# A nanobody against a bacterial cupin

The starting design was a 122-residue nanobody (VHH) modelled against a cupin from Gammaproteobacteria.

Target sequence: MNLSVENLAQVFAVLKPDLSVQQVVNEPSLYADLDKNYAGFKDHVLIAVHDFTQDWPTWECHPAGDEIVVLLAGHCEFILKTDSGDQSLLLDQQGSYVVVPKGIWHTAKIATSAKVLFITPGENTQNAEQPESR

Starting binder: EVQLVESGGGLVQPGGSLTLSCAASGSISRFDVMAWYRQAPGKKRELVAGIFSNGVTSYMDSVKGRFTISRDNAKNSVYLQMNSLRAEDTAVYYCAAGYRRPAIGSDGFPYWGQGTLVTVSS

Predicted structure:
């Protein structure tokens, strides 16, 4: 067992169904390997930090469970596509968070920059430029 | 809508080299990750190499030191330089592109090309 301090922007954490954690390096092969190495990511949760300086070009949704989205620095606006229309949620304080319900398409608008922590049930995550046109 | 078109495949002798190109119909600067996959007959599709928008790369173990991925945002293209080719490298090679977080639990990427065949004759 190697105990070390890691940064979630460089080394992500996978919470497995047995509640153990596997650390994974943030490199281009990561997401393809997660599906392959973790049985389609069934009942797994990815814990990752991303930095943004631009609006997301796509929407995404996580059909397997709720996602927690936490602002660590900067500002961002999340747009959730709900049954009653698009809802804008501004994250503007460190520690502010949103729960994105499973199956809800969402995107982000980034006026300057944001550092965001994601806790994501990643099984069958989907992306689209225009989710309603699906 | 983004379309990816691969080119540069062909027949090559063992030890030879090929350069694969993937041209996008739109700006690739919006993609956080681009990758090359390959699929040999009767095998699962496998990741060969990937590159982040910030230039960080990764490679499958069997191609490290032989293959180099690069991207050129001005030309909206990504390349795979393949050197010291072996018979085991014979496959259809696919270009893939994704945003910040490619989809987990599917093929990992929302955009794929049609593929280009590389044959390494023994």
């Amino acid at each position: 067992m190697n105990l070390s301090v890691e940064n979630l922007a460089q080394v992500f954490a996978v919470l497995k169904p047995d509640l153990s954690v596997q650390q994974v390096v943030n490199e281009p092969s990561l997401y393809a390997d997660l599906d392959k190495n973790y049985a389609g990511f069934k009942d797994h949760v990815l814990i990752a930090v991303h930095d943004f300086t631009q609006d997301w070009p796509t929407w995404e949704c996580h059909p397997a469970g709720d996602e927690i989205v936490v602002l660590l620095a900067g500002h961002c606006e999340f747009i959730l596509k709900t049954d009653s229309g698009d809802q804008s949620l501004l994250l503007d304080q460190q520690g502010s968070y949103v729960v994105v319900p499973k199956g809800i398409w969402h995107t982000a608008k980034i006026a300057t920059s944001a550092k965001v922590l994601f806790i994501t049930p990643g099984e069958n995550t989907q992306n689209a430029e225009q989710p309603e046109s699906r | 809508e983004v379309q990816l078109v691969e080119s540069g495949g062909g027949l090559v002798q063992p030890g030879g080299s090929l350069t694969l190109s993937c041209a996008a119909s739109g700006s690739i600067s919006r993609f956080d990750v681009m990758a090359w996959y390959r699929q040999a007959p009767g095998k699962k599709r496998e990741l060969v190499a990937g590159i982040f928008s910030n230039g960080v790369t990764s490679y499958m173990d069997s191609v490290k030191g032989r293959f180099t991925i690069s991207r050129d945002n001005a030309k909206n293209s990504v390349y795979l330089q393949m050197n010291s080719l072996r018979a085991e490298d014979t496959a259809v090679y696919y270009c893939a592109a994704g945003y910040r977080r490619p989809a987990i639990g599917s093929d990992g990427f929302p955009y794929w090309g049609q593929g280009t065949l590389v044959t390494v004759s023994s």

CDR3 supplied much of the interface, with binder Arg101 paired with target Glu60 and Glu67, and binder Ile104 lying against target Tyr31, Leu34 and Phe41. CDR2 rested around target Pro28. Numbering is sequential along each chain and follows no antibody scheme. All structures and binding effects here were computed, not measured.

## CDR3 and neighbouring CDR2

Round 1 put leucine in place of binder Gly50, which grazed target Pro28, and serine in place of binder Ala103, which contacted target Thr125 and Asn127. Introducing both decreased predicted affinity. The variant had no reliable pose to show which substitution was responsible, and the start remained the parent, meaning the best design so far.

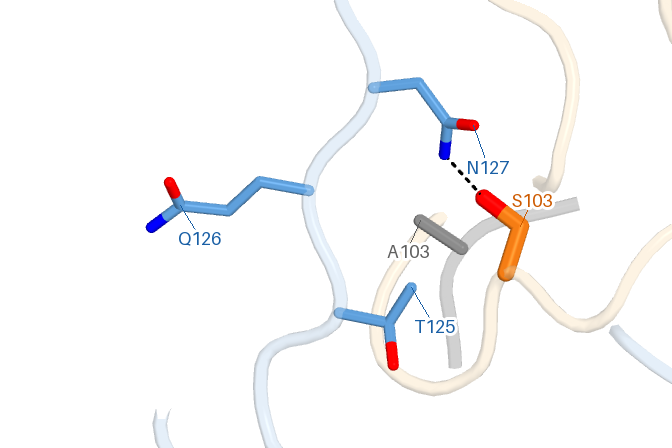
Serine in place of binder Ala103 near target Thr125 and Asn127, with the old side chain gray, the new one orange and target residues blue. Each close-up shows one of several predicted models, with close polar atoms joined by dashes; the description keeps to bonds found in a majority of the models.

Round 2 put phenylalanine in place of binder Tyr99, which rested against target Pro57 and Thr58. The variant's predicted affinity increased, and it became the parent. The ring kept both contacts, and its backbone gained a hydrogen bond to target Tyr31. This patch probably suited a plain aromatic ring, with no hydroxyl to strip of water.

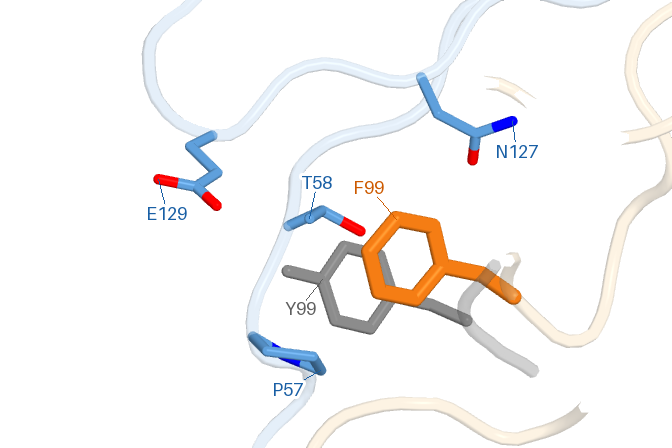
Phenylalanine in place of binder Tyr99, beside target Pro57 and Thr58.

Round 3 put asparagine in place of binder Arg101 and serine in place of binder Phe109. The arginine had formed salt bridges with target Glu60 and Glu67, while the phenylalanine leaned on target Tyr31. This binder was predicted to underperform the parent by a wide margin, and no dependable pose emerged. Shrinking two large side chains may have removed too much packing.

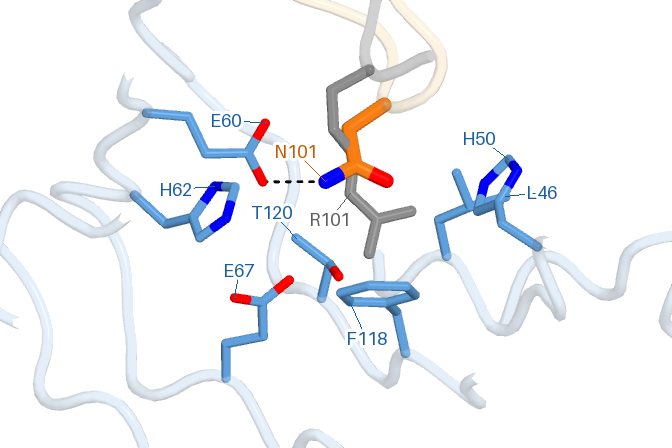
Asparagine in place of binder Arg101, near target Glu60, Glu67 and Phe118.

Round 4 put arginine in place of binder Gly105, whose backbone hydrogen-bonded to target Asp35, and lysine in place of binder Ser106, which brushed the same aspartate. In our computational screen, the pair was predicted to strengthen binding, and both were carried forward. The arginine hydrogen-bonded to target Asn127, while the lysine lightly touched target Asp35 and Lys36. Positive charge plausibly suited this acidic surface, though neither substitution was tested alone.

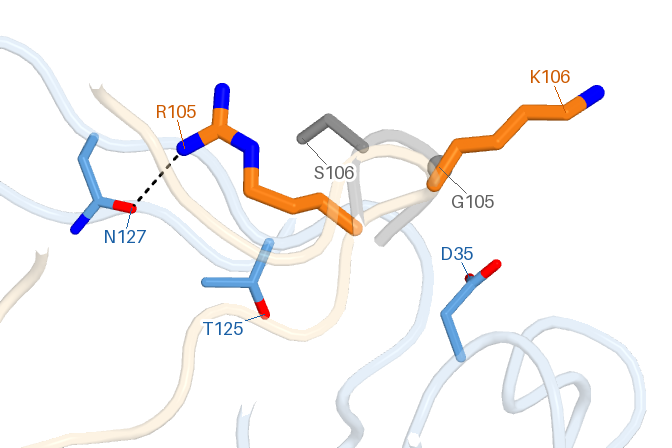
Arginine and lysine in place of binder Gly105 and Ser106, with target Asp35 and Asn127.

## The surface around target His50

Round 5 put lysine in place of binder Arg100, which lay against target Phe52 and made a backbone hydrogen bond to target Tyr31. Introducing it increased predicted affinity, giving a new parent. Lysine kept both contacts and added a hydrogen bond to the backbone of target Asp51. Since the charge was unchanged, the benefit probably came from a better fit.

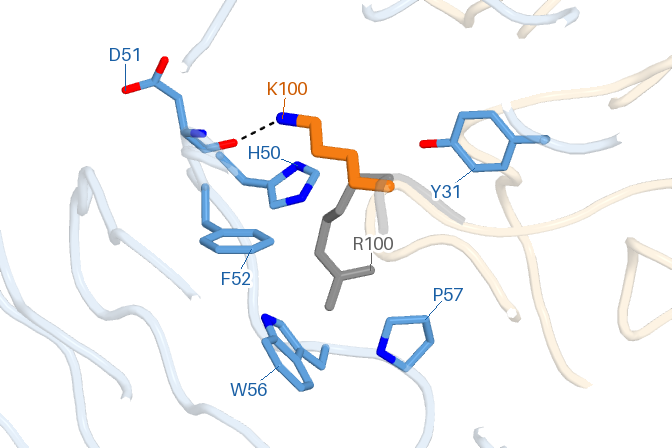
Lysine in place of binder Arg100, near target Tyr31, Asp51 and Phe52.

Round 6 put leucine in place of binder Arg101. Besides its salt bridges, the arginine now hydrogen-bonded to target His50 and Thr120 and lay against target Phe52, Trp56 and Phe118. The variant's predicted affinity decreased, so it was dropped. Leucine made only a backbone hydrogen bond to target His50, apparently giving up the polar contacts without taking over the aromatic packing.

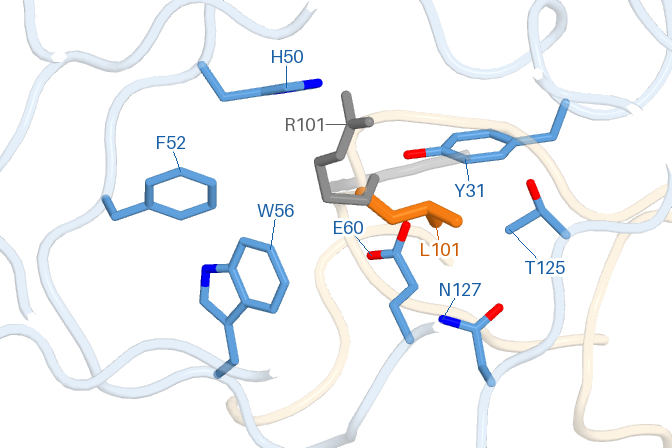
Leucine in place of binder Arg101, near target His50, Trp56 and Glu60.

Round 7 put proline in place of that same Arg101 and isoleucine in place of binder Pro102, which touched target Tyr31, Leu34 and Leu46. This binder was predicted to outbind the parent and replaced it. The new proline nestled against target His50, Phe52, Trp56 and Phe118. The isoleucine reached target Phe12, Leu30, Tyr31, Leu34 and His50, with a backbone hydrogen bond to that histidine. Close nonpolar packing apparently outweighed the lost salt bridges, although the gain could only be credited to the pair.

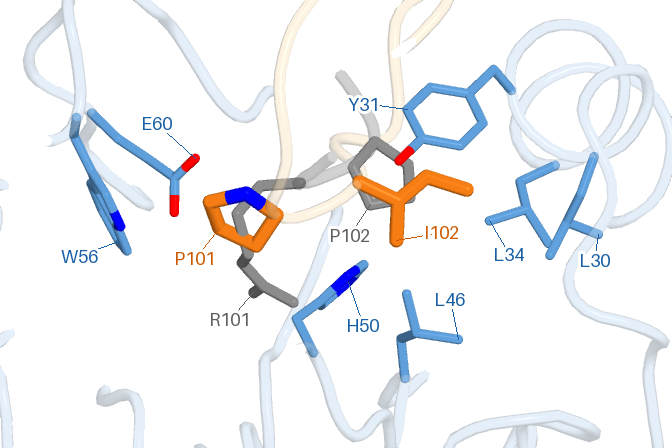
Proline and isoleucine in place of binder Arg101 and Pro102, among target Leu30, Tyr31, His50 and Trp56.

## The flanks near target Glu129 and Gln54

Round 8 put alanine in place of binder Gly50, still just reaching target Pro28, and aspartate in place of binder Tyr111, which hydrogen-bonded to target Glu129. In our screen, the pair was predicted to weaken binding greatly and was discarded. No trustworthy pose was found. Aspartate may have repelled the glutamate, but crowding at binder position 50 was also possible.

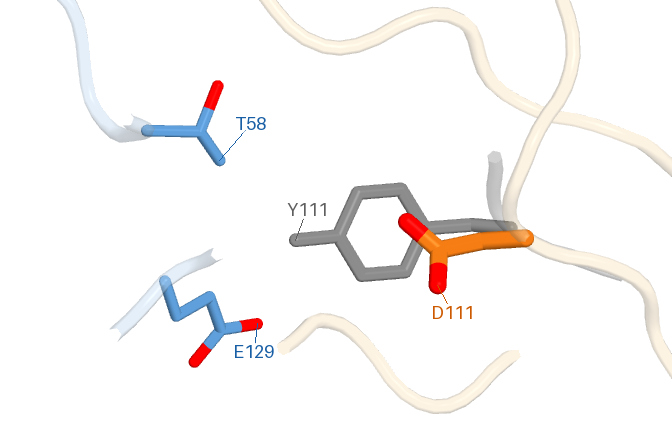
Aspartate in place of binder Tyr111, laid onto the parent's pose near target Thr58 and Glu129.

Round 9 put glycine in place of binder Asp32, a CDR1 residue that only skimmed target Gln54. Introducing it sharply decreased predicted affinity, and the parent stayed. Glycine made no lasting target contact, and the binder shifted, losing the packing of its Ser58 against target Pro28 and Ser29. The aspartate's own contact did not explain so large an effect; it may have supported the loop's shape.

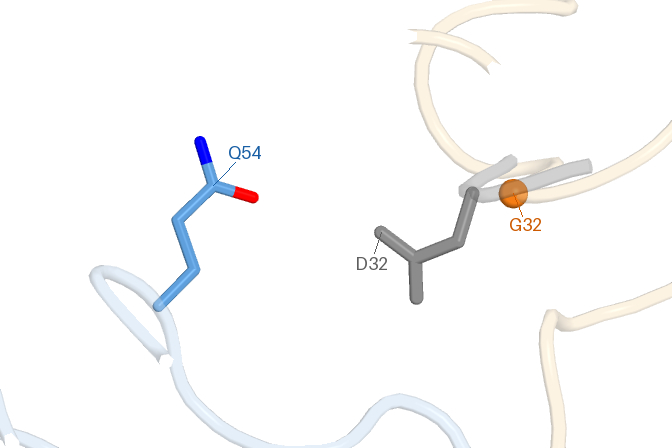
Glycine in place of binder Asp32, near target Gln54.

Round 10 put asparagine in place of binder Ser29, also in glancing contact with target Gln54. The variant's predicted affinity was roughly maintained, and the parent was retained. Asparagine found no steady partner on the target, although neighbouring binder Arg30 gained contacts with that glutamine. The position seemed peripheral.

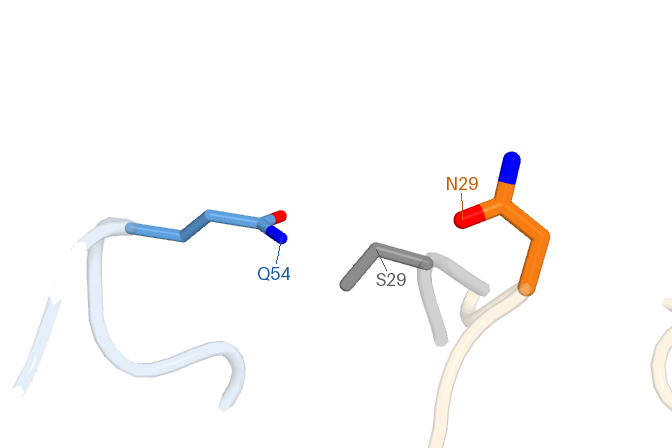
Asparagine in place of binder Ser29, near target Gln54.

## CDR3 and CDR1 around the central patch

Round 11 put isoleucine in place of binder Gly108, which grazed Tyr31 and Ala32 on the target helix. This binder was predicted to underperform the parent and was set aside. Isoleucine packed against the tyrosine, but the pose moved and binder Val33 lost its contacts with target Pro28 and Tyr31. The added bulk probably disturbed how the binder sat on the helix.

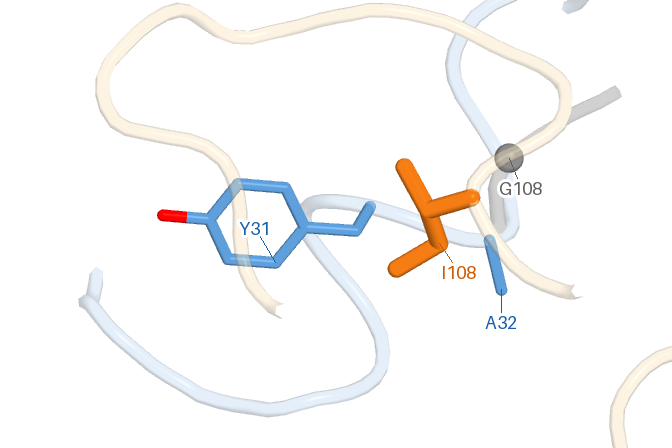
Isoleucine in place of binder Gly108, beside target Tyr31 and Ala32.

Round 12 put glycine in place of binder Arg30, whose backbone hydrogen-bonded to target Gln54. In our screen, this was predicted to leave binding about unchanged, and it was not adopted. Glycine made the same bond, suggesting that the arginine side chain contributed little in this parent.

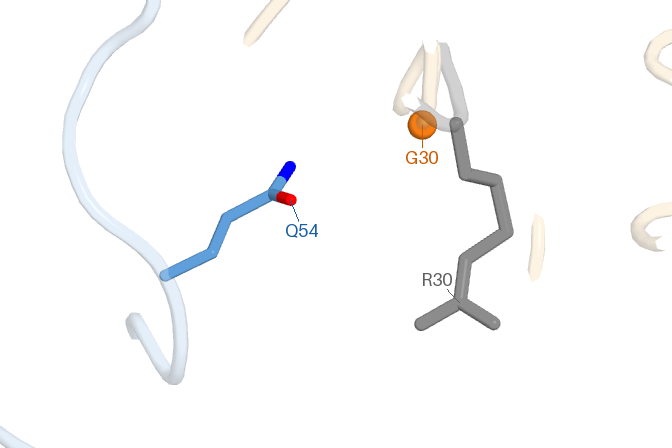
Glycine in place of binder Arg30, beside target Gln54.

Round 13 put glutamine in place of binder Ala103, which sat against target Thr125, and tryptophan in place of binder Gly108, which skimmed the target helix. Introducing both greatly decreased predicted affinity, so neither was kept. Glutamine contacted target Glu60, His62, Thr120 and Thr125, and tryptophan met target Tyr31, yet binder Val33 and Ser58 lost their packing against target Pro28. Those losses echoed round 11 and hinted at crowding by the tryptophan, without ruling out harm from the glutamine.

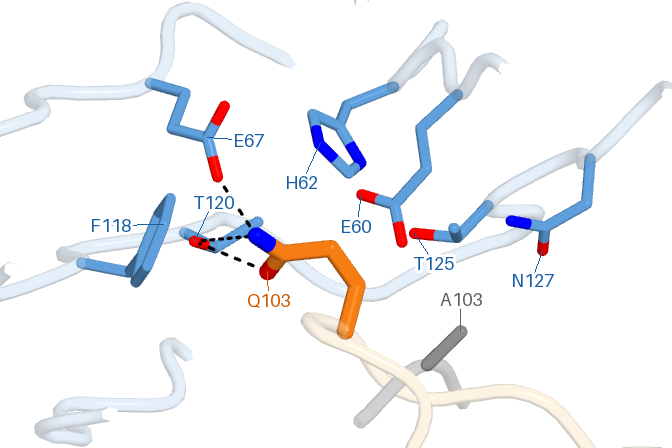
Glutamine in place of binder Ala103, among target Glu60, His62, Thr120 and Thr125.

Round 14 put arginine in place of binder Asp32, at the edge of target Gln54. The variant's predicted affinity fell steeply, and it was rejected. Arginine hydrogen-bonded to the backbone of target Asp51, but the pose shifted and binder Lys100 lost its own bond there. Together with the glycine result, this suggested that the aspartate helped position the binding loops.

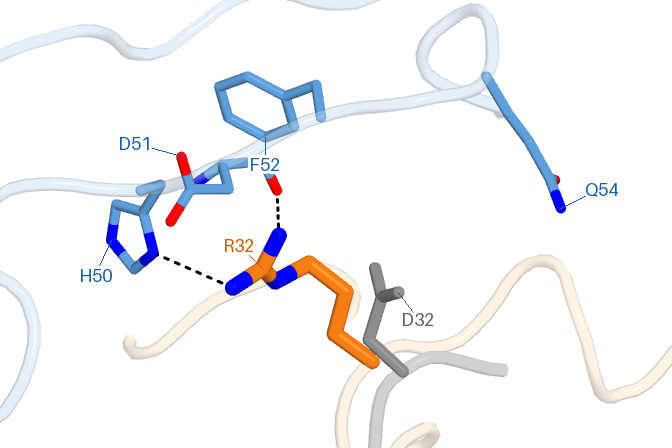
Arginine in place of binder Asp32, near target Asp51 and Gln54.

Round 15 put histidine in place of binder Ala103 and valine in place of binder Phe109, which touched target Thr125 and Tyr31 respectively. This binder was predicted to fall far short of the parent. Histidine hydrogen-bonded to target Glu60 and valine still touched the tyrosine, so the contacts offered no clear explanation. Crowding by the histidine or loss of the phenyl ring could have contributed.

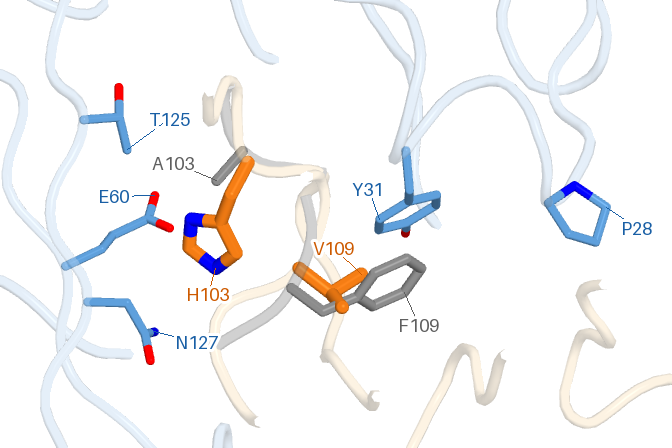
Histidine and valine in place of binder Ala103 and Phe109, with target Tyr31, Glu60 and Thr125.

## The whole interface

The best design came from round 7 and was predicted to bind far better than the start. Its substituted residues, all in CDR3, were Phe99, Lys100, Pro101, Ile102, Arg105 and Lys106.

Final binder: EVQLVESGGGLVQPGGSLTLSCAASGSISRFDVMAWYRQAPGKKRELVAGIFSNGVTSYMDSVKGRFTISRDNAKNSVYLQMNSLRAEDTAVYYCAAGFKPIAIRKDGFPYWGQGTLVTVSS

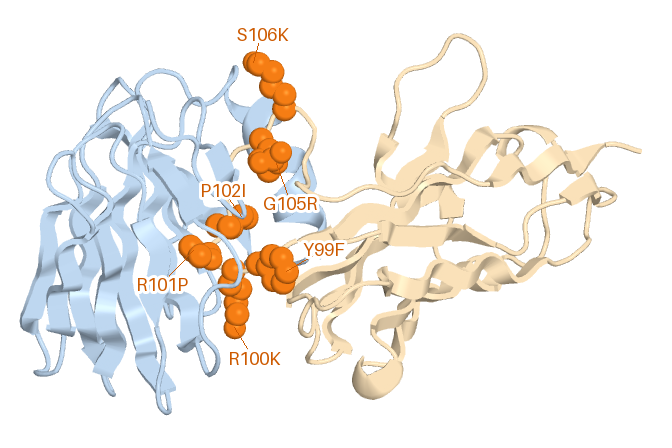
The final complex, with the target pale blue, the binder pale orange and side chains that differ from the start as orange spheres.

The predictions favored a largely nonpolar CDR3 core. That meant phenylalanine at binder position 99 against target Pro57 and Thr58, and the binder's Pro101–Ile102 pair spanning the target's helix and the aromatic patch around its His50. Binder Ile104 and Phe52, never varied, added packing along the helix. Around this core, the predictions favored positively charged side chains: binder Lys100 reaching the backbone of target Asp51, and binder Arg105 and Lys106 together near target Asn127 and Asp35.

They disfavored replacing binder Asp32, adding bulk at binder Gly108, and using leucine alone in place of binder Arg101. Keeping binder Gly50 and Ala103 small, and binder Phe109 and Tyr111 aromatic, also looked prudent, though that evidence came only from paired substitutions. Extra contacts brought no predicted benefit when they came with a shifted pose and lost packing against the target helix.